Scientist: The target is an HTH arsR-type domain-containing protein from Planctomycetota.

Target sequence: MAKAGRAAFREQAQGFGLLSDPTRLGILSLLAKGPKNVTALCQALGLKQPTVSHHLGLLRMGRLVVGTRQGKAVVYTTDRASLKALASALGKMMPK

Starting minibinder: PTLTDQLDRAAEITLNKAKRQHAYVQKNPDDLTAIVKLFKLYAGYLKLAQMAEEQEKREAANQ

Backbone model:
Amino acid sequence: MAKAGRAAFREQAQGFGLLSDPTRLGILSLLAKGPKNVTALCQALGLKQPTVSHHLGLLRMGRLVVGTRQGKAVVYTTDRASLKALASALGKMMPK
Amino acid sequence: PTLTDQLDRAAEITLNKAKRQHAYVQKNPDDLTAIVKLFKLYAGYLKLAQMAEEQEKREAANQ
């Protein structure tokens, strides 16, 4: 990998900001396996609810997750269309 | 090899894994777990590339 290639992808890291955070990637990994509420995410990640709720808010604003009311709880899932679109776009962004 | 060179090699290895994962995702576009694995590999590549750039600046500053 050439030095110029690294410089070109610094801008992409900034634009990839929602997915450059390990906690947000962890949330997405868990939700890709099936729907979960905030309590389940907190338990799986070993994190407190305010922290997980903050990251869920960012992911929801970025349209990568969807919250749906199921009874008294909100259940989160990944936004399949948005994840697929981003995966397709990465093919154009990765260096040859 | 310098530490910069080692980070560049690690970034290259991770990028190649991301490229292979992307090929799998293209054939399996409904596999959400595989899509998120691709995101993790790409994020790892970007972090290693950033670390290599920062390390190169430190090495240049020490000359």

Colleague: Every structure here, and every verdict on whether binding rises, falls or holds, is computed rather than measured.

Scientist: The first round is D8->L/K19->H. Binder D8 forms a salt bridge with target R6, and K19 hydrogen-bonds to the backbone of target P95 and K96. Keep or toss?

Colleague: Toss; predicted binding is far worse, and no reliable complex emerges. Leucine cannot form a salt bridge and histidine has less reach than lysine, but either edit could be responsible.

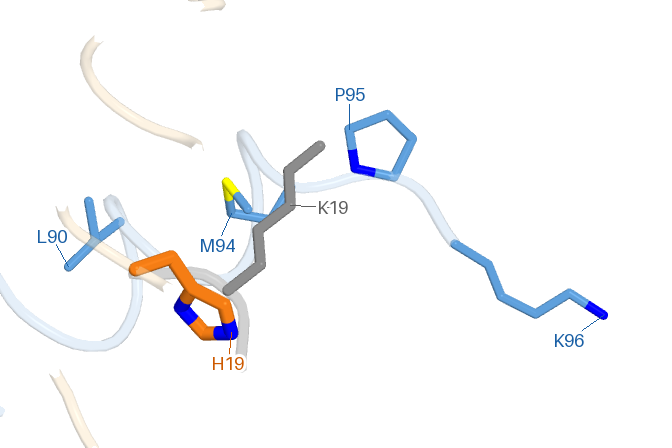
K19->H near target L90, M94, P95 and K96, with the old side chain gray, the new one orange and target residues blue. Only one of the repeated predictions is pictured each time, with dashes for its possible hydrogen bonds; the text follows the consensus of the predictions, so the two can differ.

Scientist: Take H22->Y/F39->M/E56->D. H22 hydrogen-bonds to the backbone of target A87 and G91, F39 rests against target L19, L83, L86, A87 and L90, and E56 pairs with target K3 and R6. Better binder or worse?

Colleague: Worse, by prediction. Y22 lies against target L90 and M94 without those hydrogen bonds, M39 moves toward target F16, L19 and S20, and D56 loses both salt bridges. Any of these could contribute.

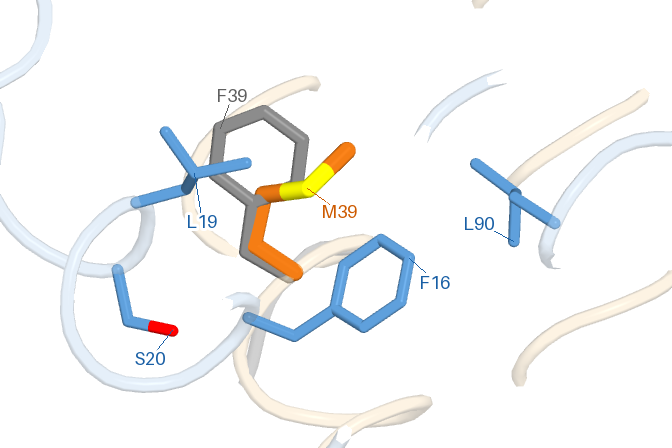
F39->M near target F16, L19, S20 and L90, with the old binder laid onto the new pose.

Scientist: Imagine D8->T/V36->T/F39->W. Besides the contacts of D8 and F39, this affects V36, which touches target L28 and S29. How would affinity compare with the parent sequence?

Colleague: Predicted affinity is far lower, with no dependable pose. Tryptophan may crowd the hydrophobic patch, and threonine brings a hydroxyl beside a target leucine, but the effects cannot be separated.

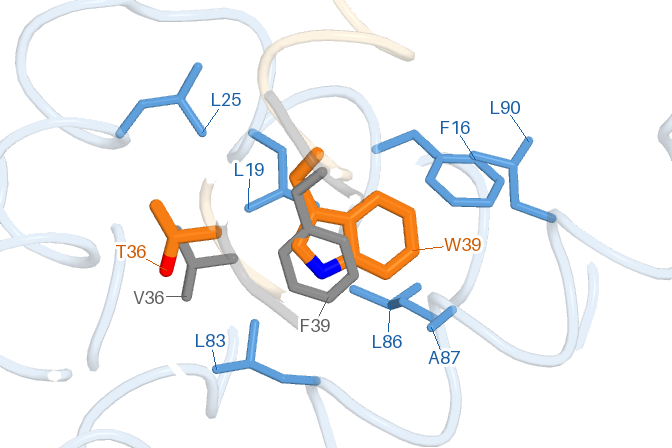
F39->W and V36->T near target F16, L19, L25, L83, L86, A87 and L90.

Scientist: P29 grazes target K84. K40 lies against target L25 and hydrogen-bonds to S29, while Y42 hydrogen-bonds to target Q12 and touches F16, L90 and M94. True or false: P29->I/K40->N/Y42->H weakens binding.

Colleague: True, the model finds it much weaker and cannot place it reliably. Two side chains shrink and lose nonpolar surface, and replacing proline may loosen the binder's loop.

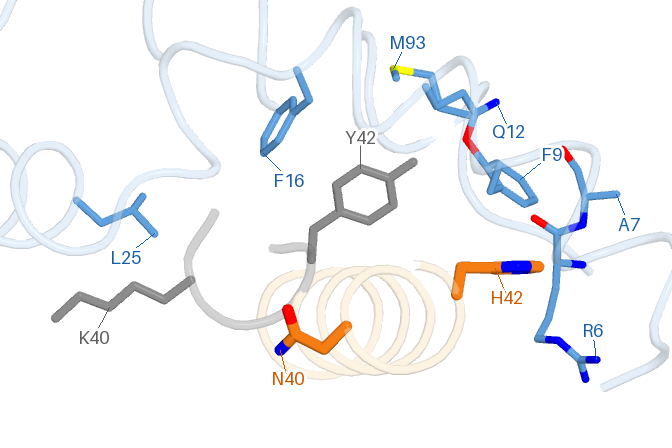
Y42->H and K40->N laid onto the earlier pose, near target R6, A7, F9, Q12, F16, L25 and M93.

Scientist: L32, on the binder's second helix, sits against target A32 and R80. Would L32->K make the binder better?

Colleague: Probably not; the prediction is worse. K32 has no lasting contact, the binder shifts, and its L15 and K19 let go of target P95. Repulsion between lysine and target R80 is a plausible cause.

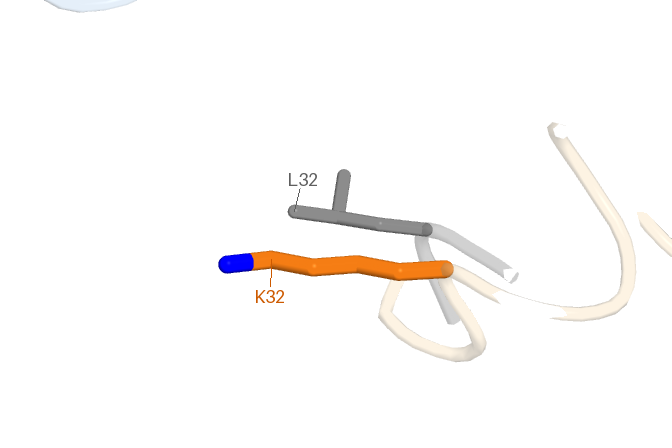
L32->K with the old binder laid onto the new pose and no target residue close enough to draw.

Scientist: Farther along that helix, L46 touches target A13 and F16. L46->F: keep or toss?

Colleague: Toss; computed binding worsens. The ring adds target F9, Q12 and M93 to its neighbours, but the binder moves, again pulling L15 and K19 off target P95. Extra bulk here seems to cost contacts elsewhere.

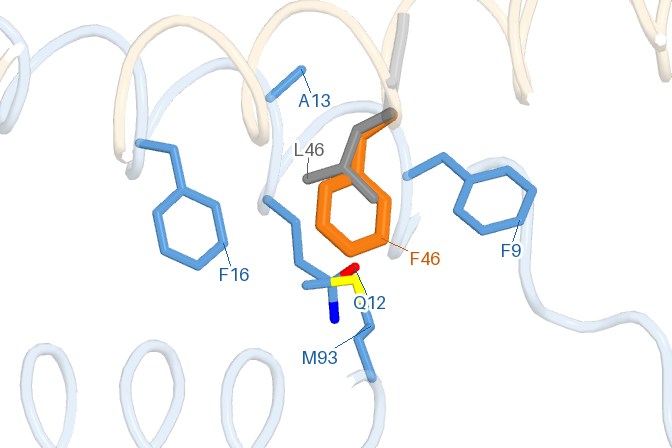
L46->F near target F9, Q12, A13, F16 and M93, with the old binder laid onto the new pose.

Scientist: Back to the leucine beside target A32 and R80. Does L32->E give a better or worse binder?

Colleague: Neither; the predictions are comparable, so the parent sequence stays. E32 forms a salt bridge with target R80 and a hydrogen bond to T78. These may only offset the lost hydrophobic contact and the cost of stripping water from a charge.

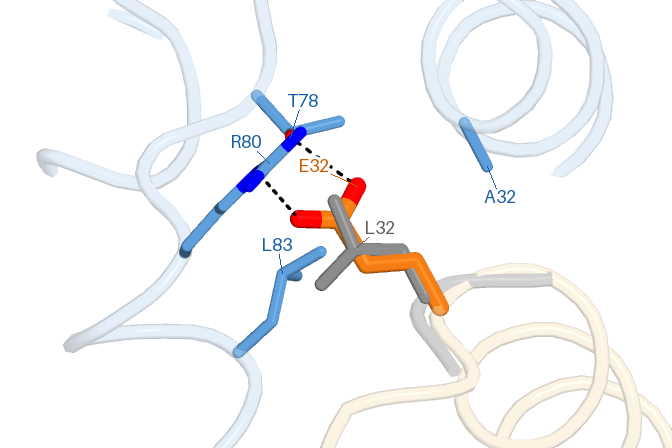
L32->E near target A32, T78, R80 and L83.

Scientist: Suppose V36->R/K40->A, changing the residues that cover target L25, L28 and S29. What happens to affinity?

Colleague: It is predicted to fall sharply, and no trustworthy pose remains. Arginine may be too large and charged for valine's place, while alanine cannot make lysine's hydrogen bond to target S29.

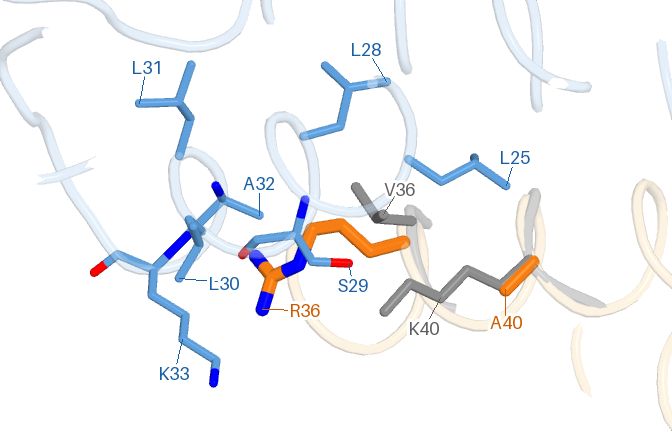
V36->R and K40->A laid onto the earlier pose, near target L25, L28, S29, L30, L31, A32 and K33.

Scientist: Y45 rests on target P95. True or false: Y45->A makes a weaker binder.

Colleague: True, far weaker in the prediction, with no convincing complex. Aromatic rings stack well on proline, so this contact may be an anchor, though the ring could also support the binder's own fold.

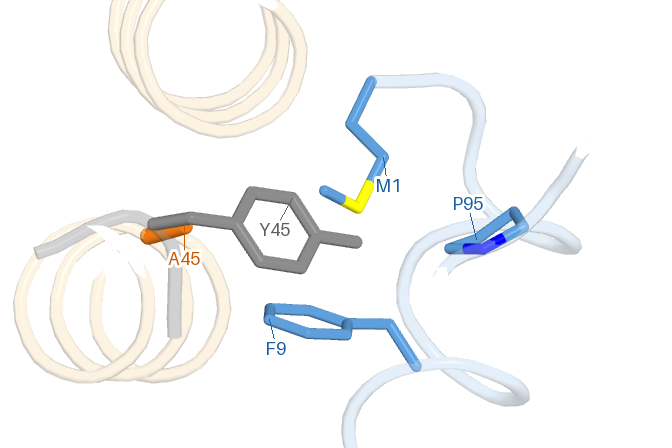
Y45->A near target M1, F9 and P95.

Scientist: E12, on the first helix, has no stable contact with the target. Would E12->Q improve the binder?

Colleague: Probably, yes. Predicted binding improves, and this becomes the parent sequence. Q12 has no stable contact either, so the contacts don't explain the gain.

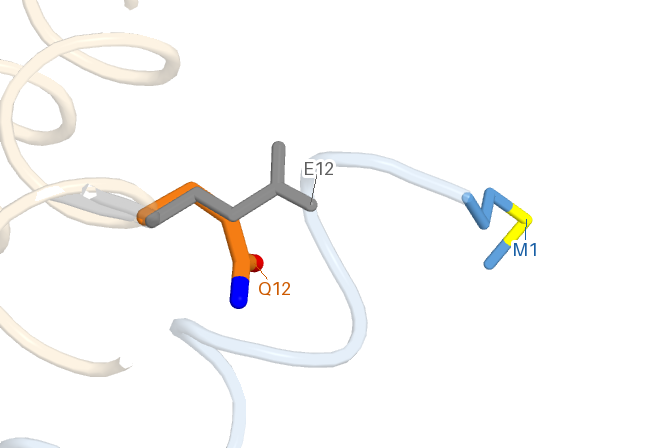
E12->Q near target M1.

Scientist: Next is L15->N/L32->E/Q50->R. L15 touches target M94 and P95, L32 touches target A32 and R80, and Q50 touches target F9. Keep or toss?

Colleague: Keep; modelled binding improves, and all three enter the parent sequence. N15 hydrogen-bonds to the backbone of target P95, while K19 loses its bond there. E32 engages target T78 and R80, and R50 stays on target F9. L32->E alone made little difference earlier, hinting that the other edits or the combination matter.

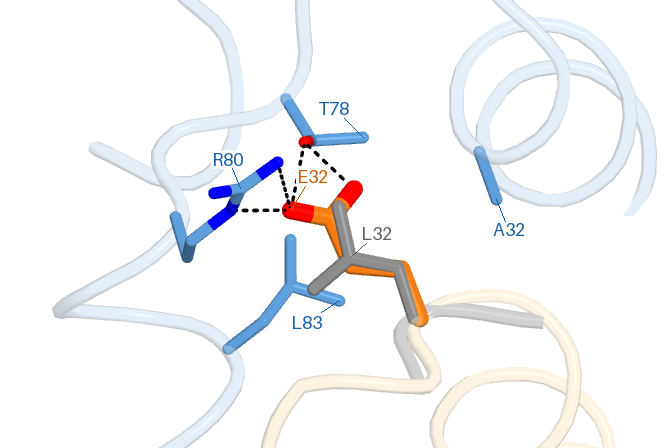
L32->E near target A32, T78, R80 and L83.

Scientist: D8 still pairs with target R6, and F39 now touches target F16, L19, L83, L86, A87 and L90. Is D8->Q/F39->L better or worse?

Colleague: Better, as computed, and both carry forward. Q8 gives up the salt bridge, and L39 touches just target L19, L86 and A87. The binder shifts, bringing P29's backbone into a hydrogen bond with target K84 and D30 against target R80, while N15 loses its bond to target P95. A smaller hydrophobic residue may let the loop settle closer, though neither edit is tested alone.

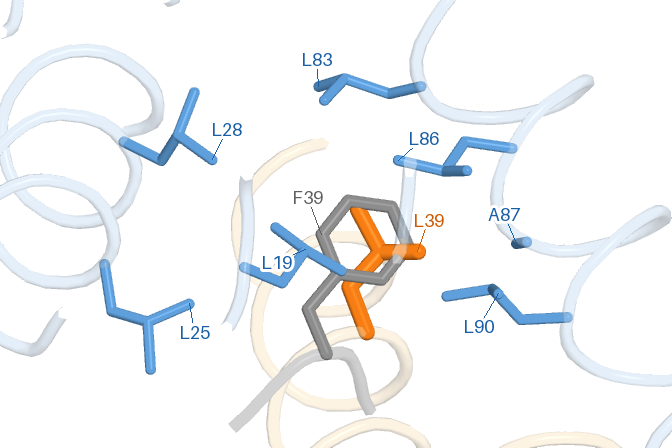
F39->L near target L19, L25, L28, L83, L86, A87 and L90.

Scientist: Picture E32->D/Y45->F/L46->G. E32 engages target T78 and R80, Y45 lies on target M94 and P95, and L46 on target F16 and M93. Where does affinity land?

Colleague: Roughly unchanged in the prediction, so the parent sequence stands. D32 and F45 preserve their predecessors' contacts, while G46 has none that last. An acid at 32 and a ring at 45 seem sufficient, and leucine at 46 looks dispensable in this combination.

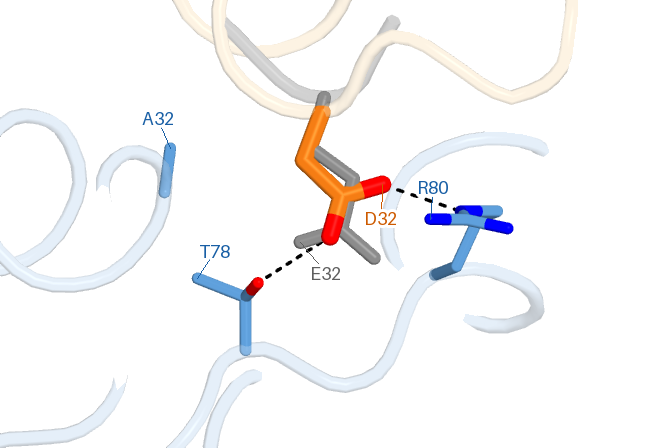
E32->D near target A32, T78 and R80.

Scientist: A18 only brushes target M94, and A43 touches target L19. True or false: A18->S/A43->L weakens binding.

Colleague: True, according to the model. S18 still only brushes target M94, while L43 reaches target F16, L19 and L90. Leucine may crowd that spot, or serine may destabilize the first helix.

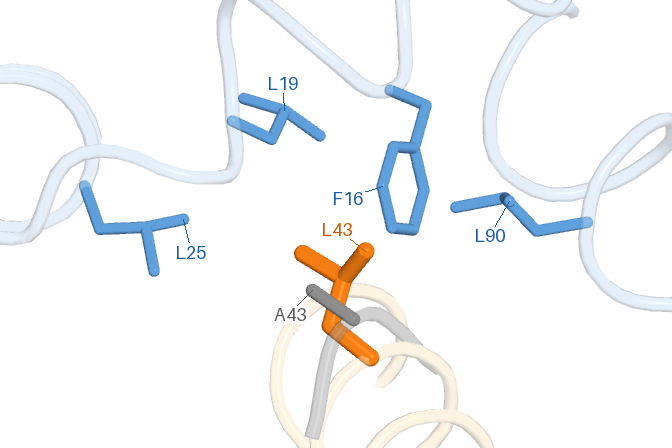
A43->L near target F16, L19, L25 and L90.

Scientist: L38 now makes only glancing contact with target A87. Would L38->F help?

Colleague: Probably not; predicted binding is worse. F38 lies against target A87, L90 and M94, but the binder shifts. Its first helix gains hydrogen bonds, while the loop loses the P29 bond to target K84 and D30's packing against target R80. That trade appears unfavorable.

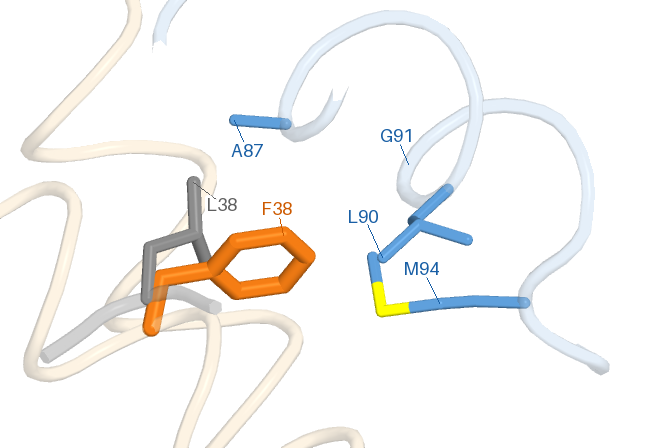
L38->F near target A87, L90, G91 and M94.

Scientist: N15 touches target M94 and P95, E32 pairs with target R80, and Y42 now covers target A87, L90, G91 and M94. N15->L/E32->L/Y42->F: keep or toss?

Colleague: Toss; binding is predicted to be far worse. L15 keeps the same neighbours, L32 loses the salt bridge and the bond to target T78, and F42 leaves target A87 and G91 while gaining M93. Those same two loop contacts disappear, suggesting that the more hydrophobic binder seats differently.

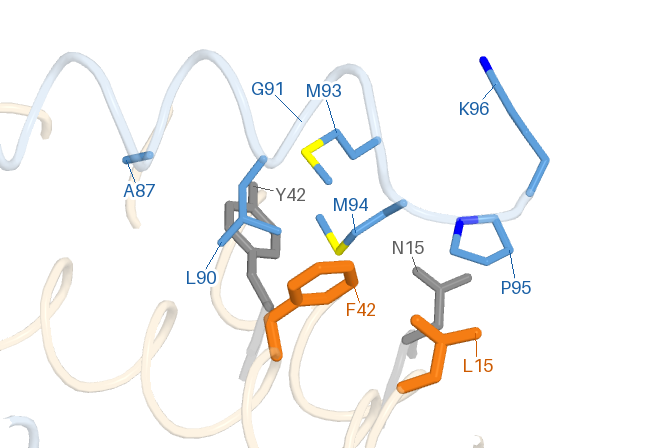
Y42->F and N15->L near target A87, L90, G91, M93, M94, P95 and K96.

Scientist: K19 hydrogen-bonds to target K96's backbone, P29's backbone bonds to target K84, and A43 touches target L19. Does K19->R/P29->K/A43->S make a better or worse binder?

Colleague: A much worse one, computationally. R19 lies against target M94 and K96 without the hydrogen bond, K29 scarcely reaches target K84, and S43 bonds to target L19's backbone. Lysine may loosen the loop or repel target K84, but the blame could be shared.

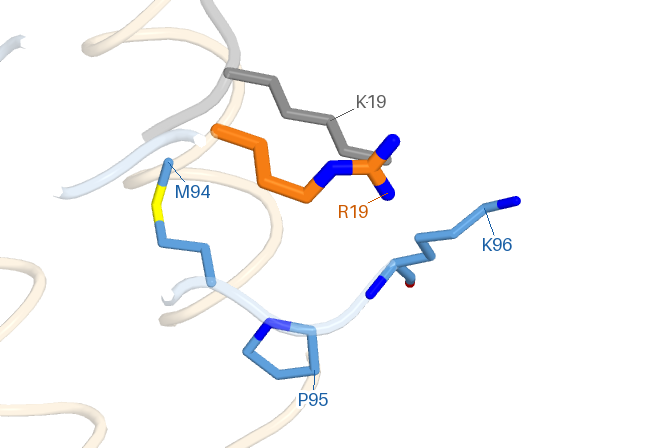
K19->R near target M94, P95 and K96.

Scientist: Consider N15->L/Y42->F/E53->M. N15 and Y42 both touch target M94, and E53 now has no persistent partner. How would affinity compare?

Colleague: Far lower, the model predicts. L15 keeps its neighbours, F42 again leaves target A87 and G91, and M53 finds no partner. The two loop contacts go even with E32 retained. Suspicion falls on the recurring N15->L/Y42->F pair, although the contacts don't reveal why its polar groups would matter.

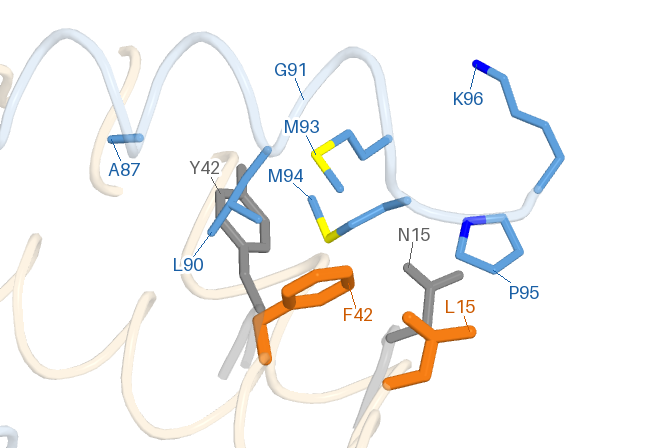
Y42->F and N15->L near target A87, L90, G91, M93, M94, P95 and K96.

Scientist: N15 rests on target M94 and P95, P29 bonds to target K84, and L39 touches target L19, L86 and A87. True or false: N15->R/P29->V/L39->G weakens binding.

Colleague: True; predicted binding drops steeply, leaving no credible pose. Glycine would empty a hydrophobic site and could destabilize the helix, though the other edits may contribute.

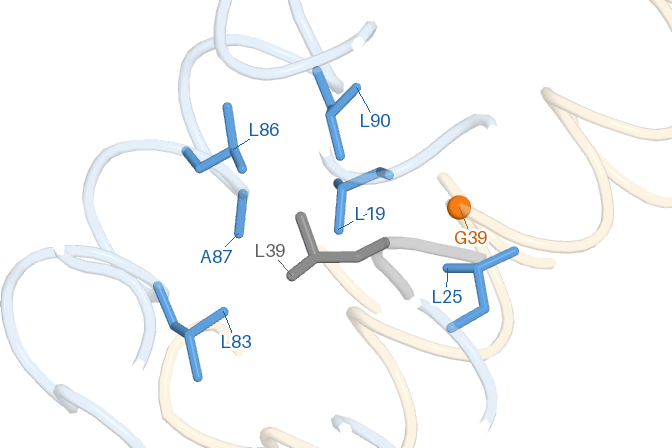
L39->G near target L19, L25, L83, L86, A87 and L90.

Scientist: Which design is best overall?

Colleague: The one carrying D8->Q/E12->Q/L15->N/L32->E/F39->L/Q50->R. It has a confidently modelled interface and is predicted to bind far better than the start.

Final sequence: PTLTDQLQRAAQITNNKAKRQHAYVQKNPDDETAIVKLLKLYAGYLKLARMAEEQEKREAANQ

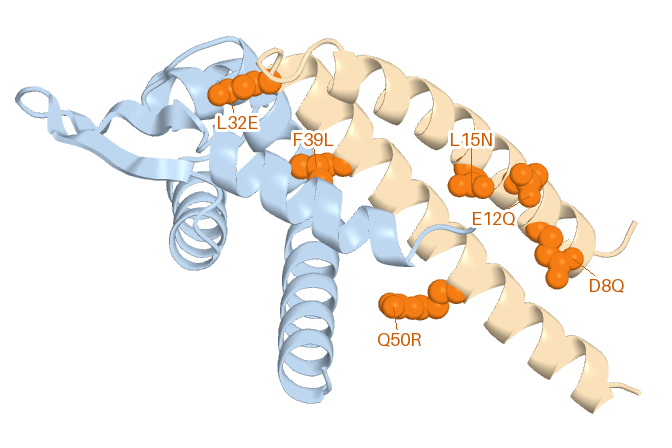
The final complex, with the target pale blue, the binder pale orange and side chains that differ from the start as orange spheres.

Scientist: What does this target want from a binder?

Colleague: The predictions favor a moderately sized hydrophobic face on the second helix. Binder I35, V36 and L39 cover target L83, L28, L19 and L86, with a small A43 beside them and K40 reaching target L25 and S29. Y42 lies over target L90 and M94, and position 45 needs an aromatic ring against target P95.

Around that face, they favor proline at 29 and an acid at 30 facing target R80 and K84. An acid at 32 also suits target R80, though leucine does about as well in the single comparison. N15 and K19 hold the target's C-terminal tail, and glutamine beats glutamate at 12 for reasons the contacts leave open.

They disfavor lysine at 32, alanine at 45, and phenylalanine at 38 or 46, where added contacts come with a shifted pose. Evidence from combined edits, which is less certain, also argues against glycine or tryptophan at 39, replacing P29, V36 or K40, and pairing leucine at 15 with phenylalanine at 42.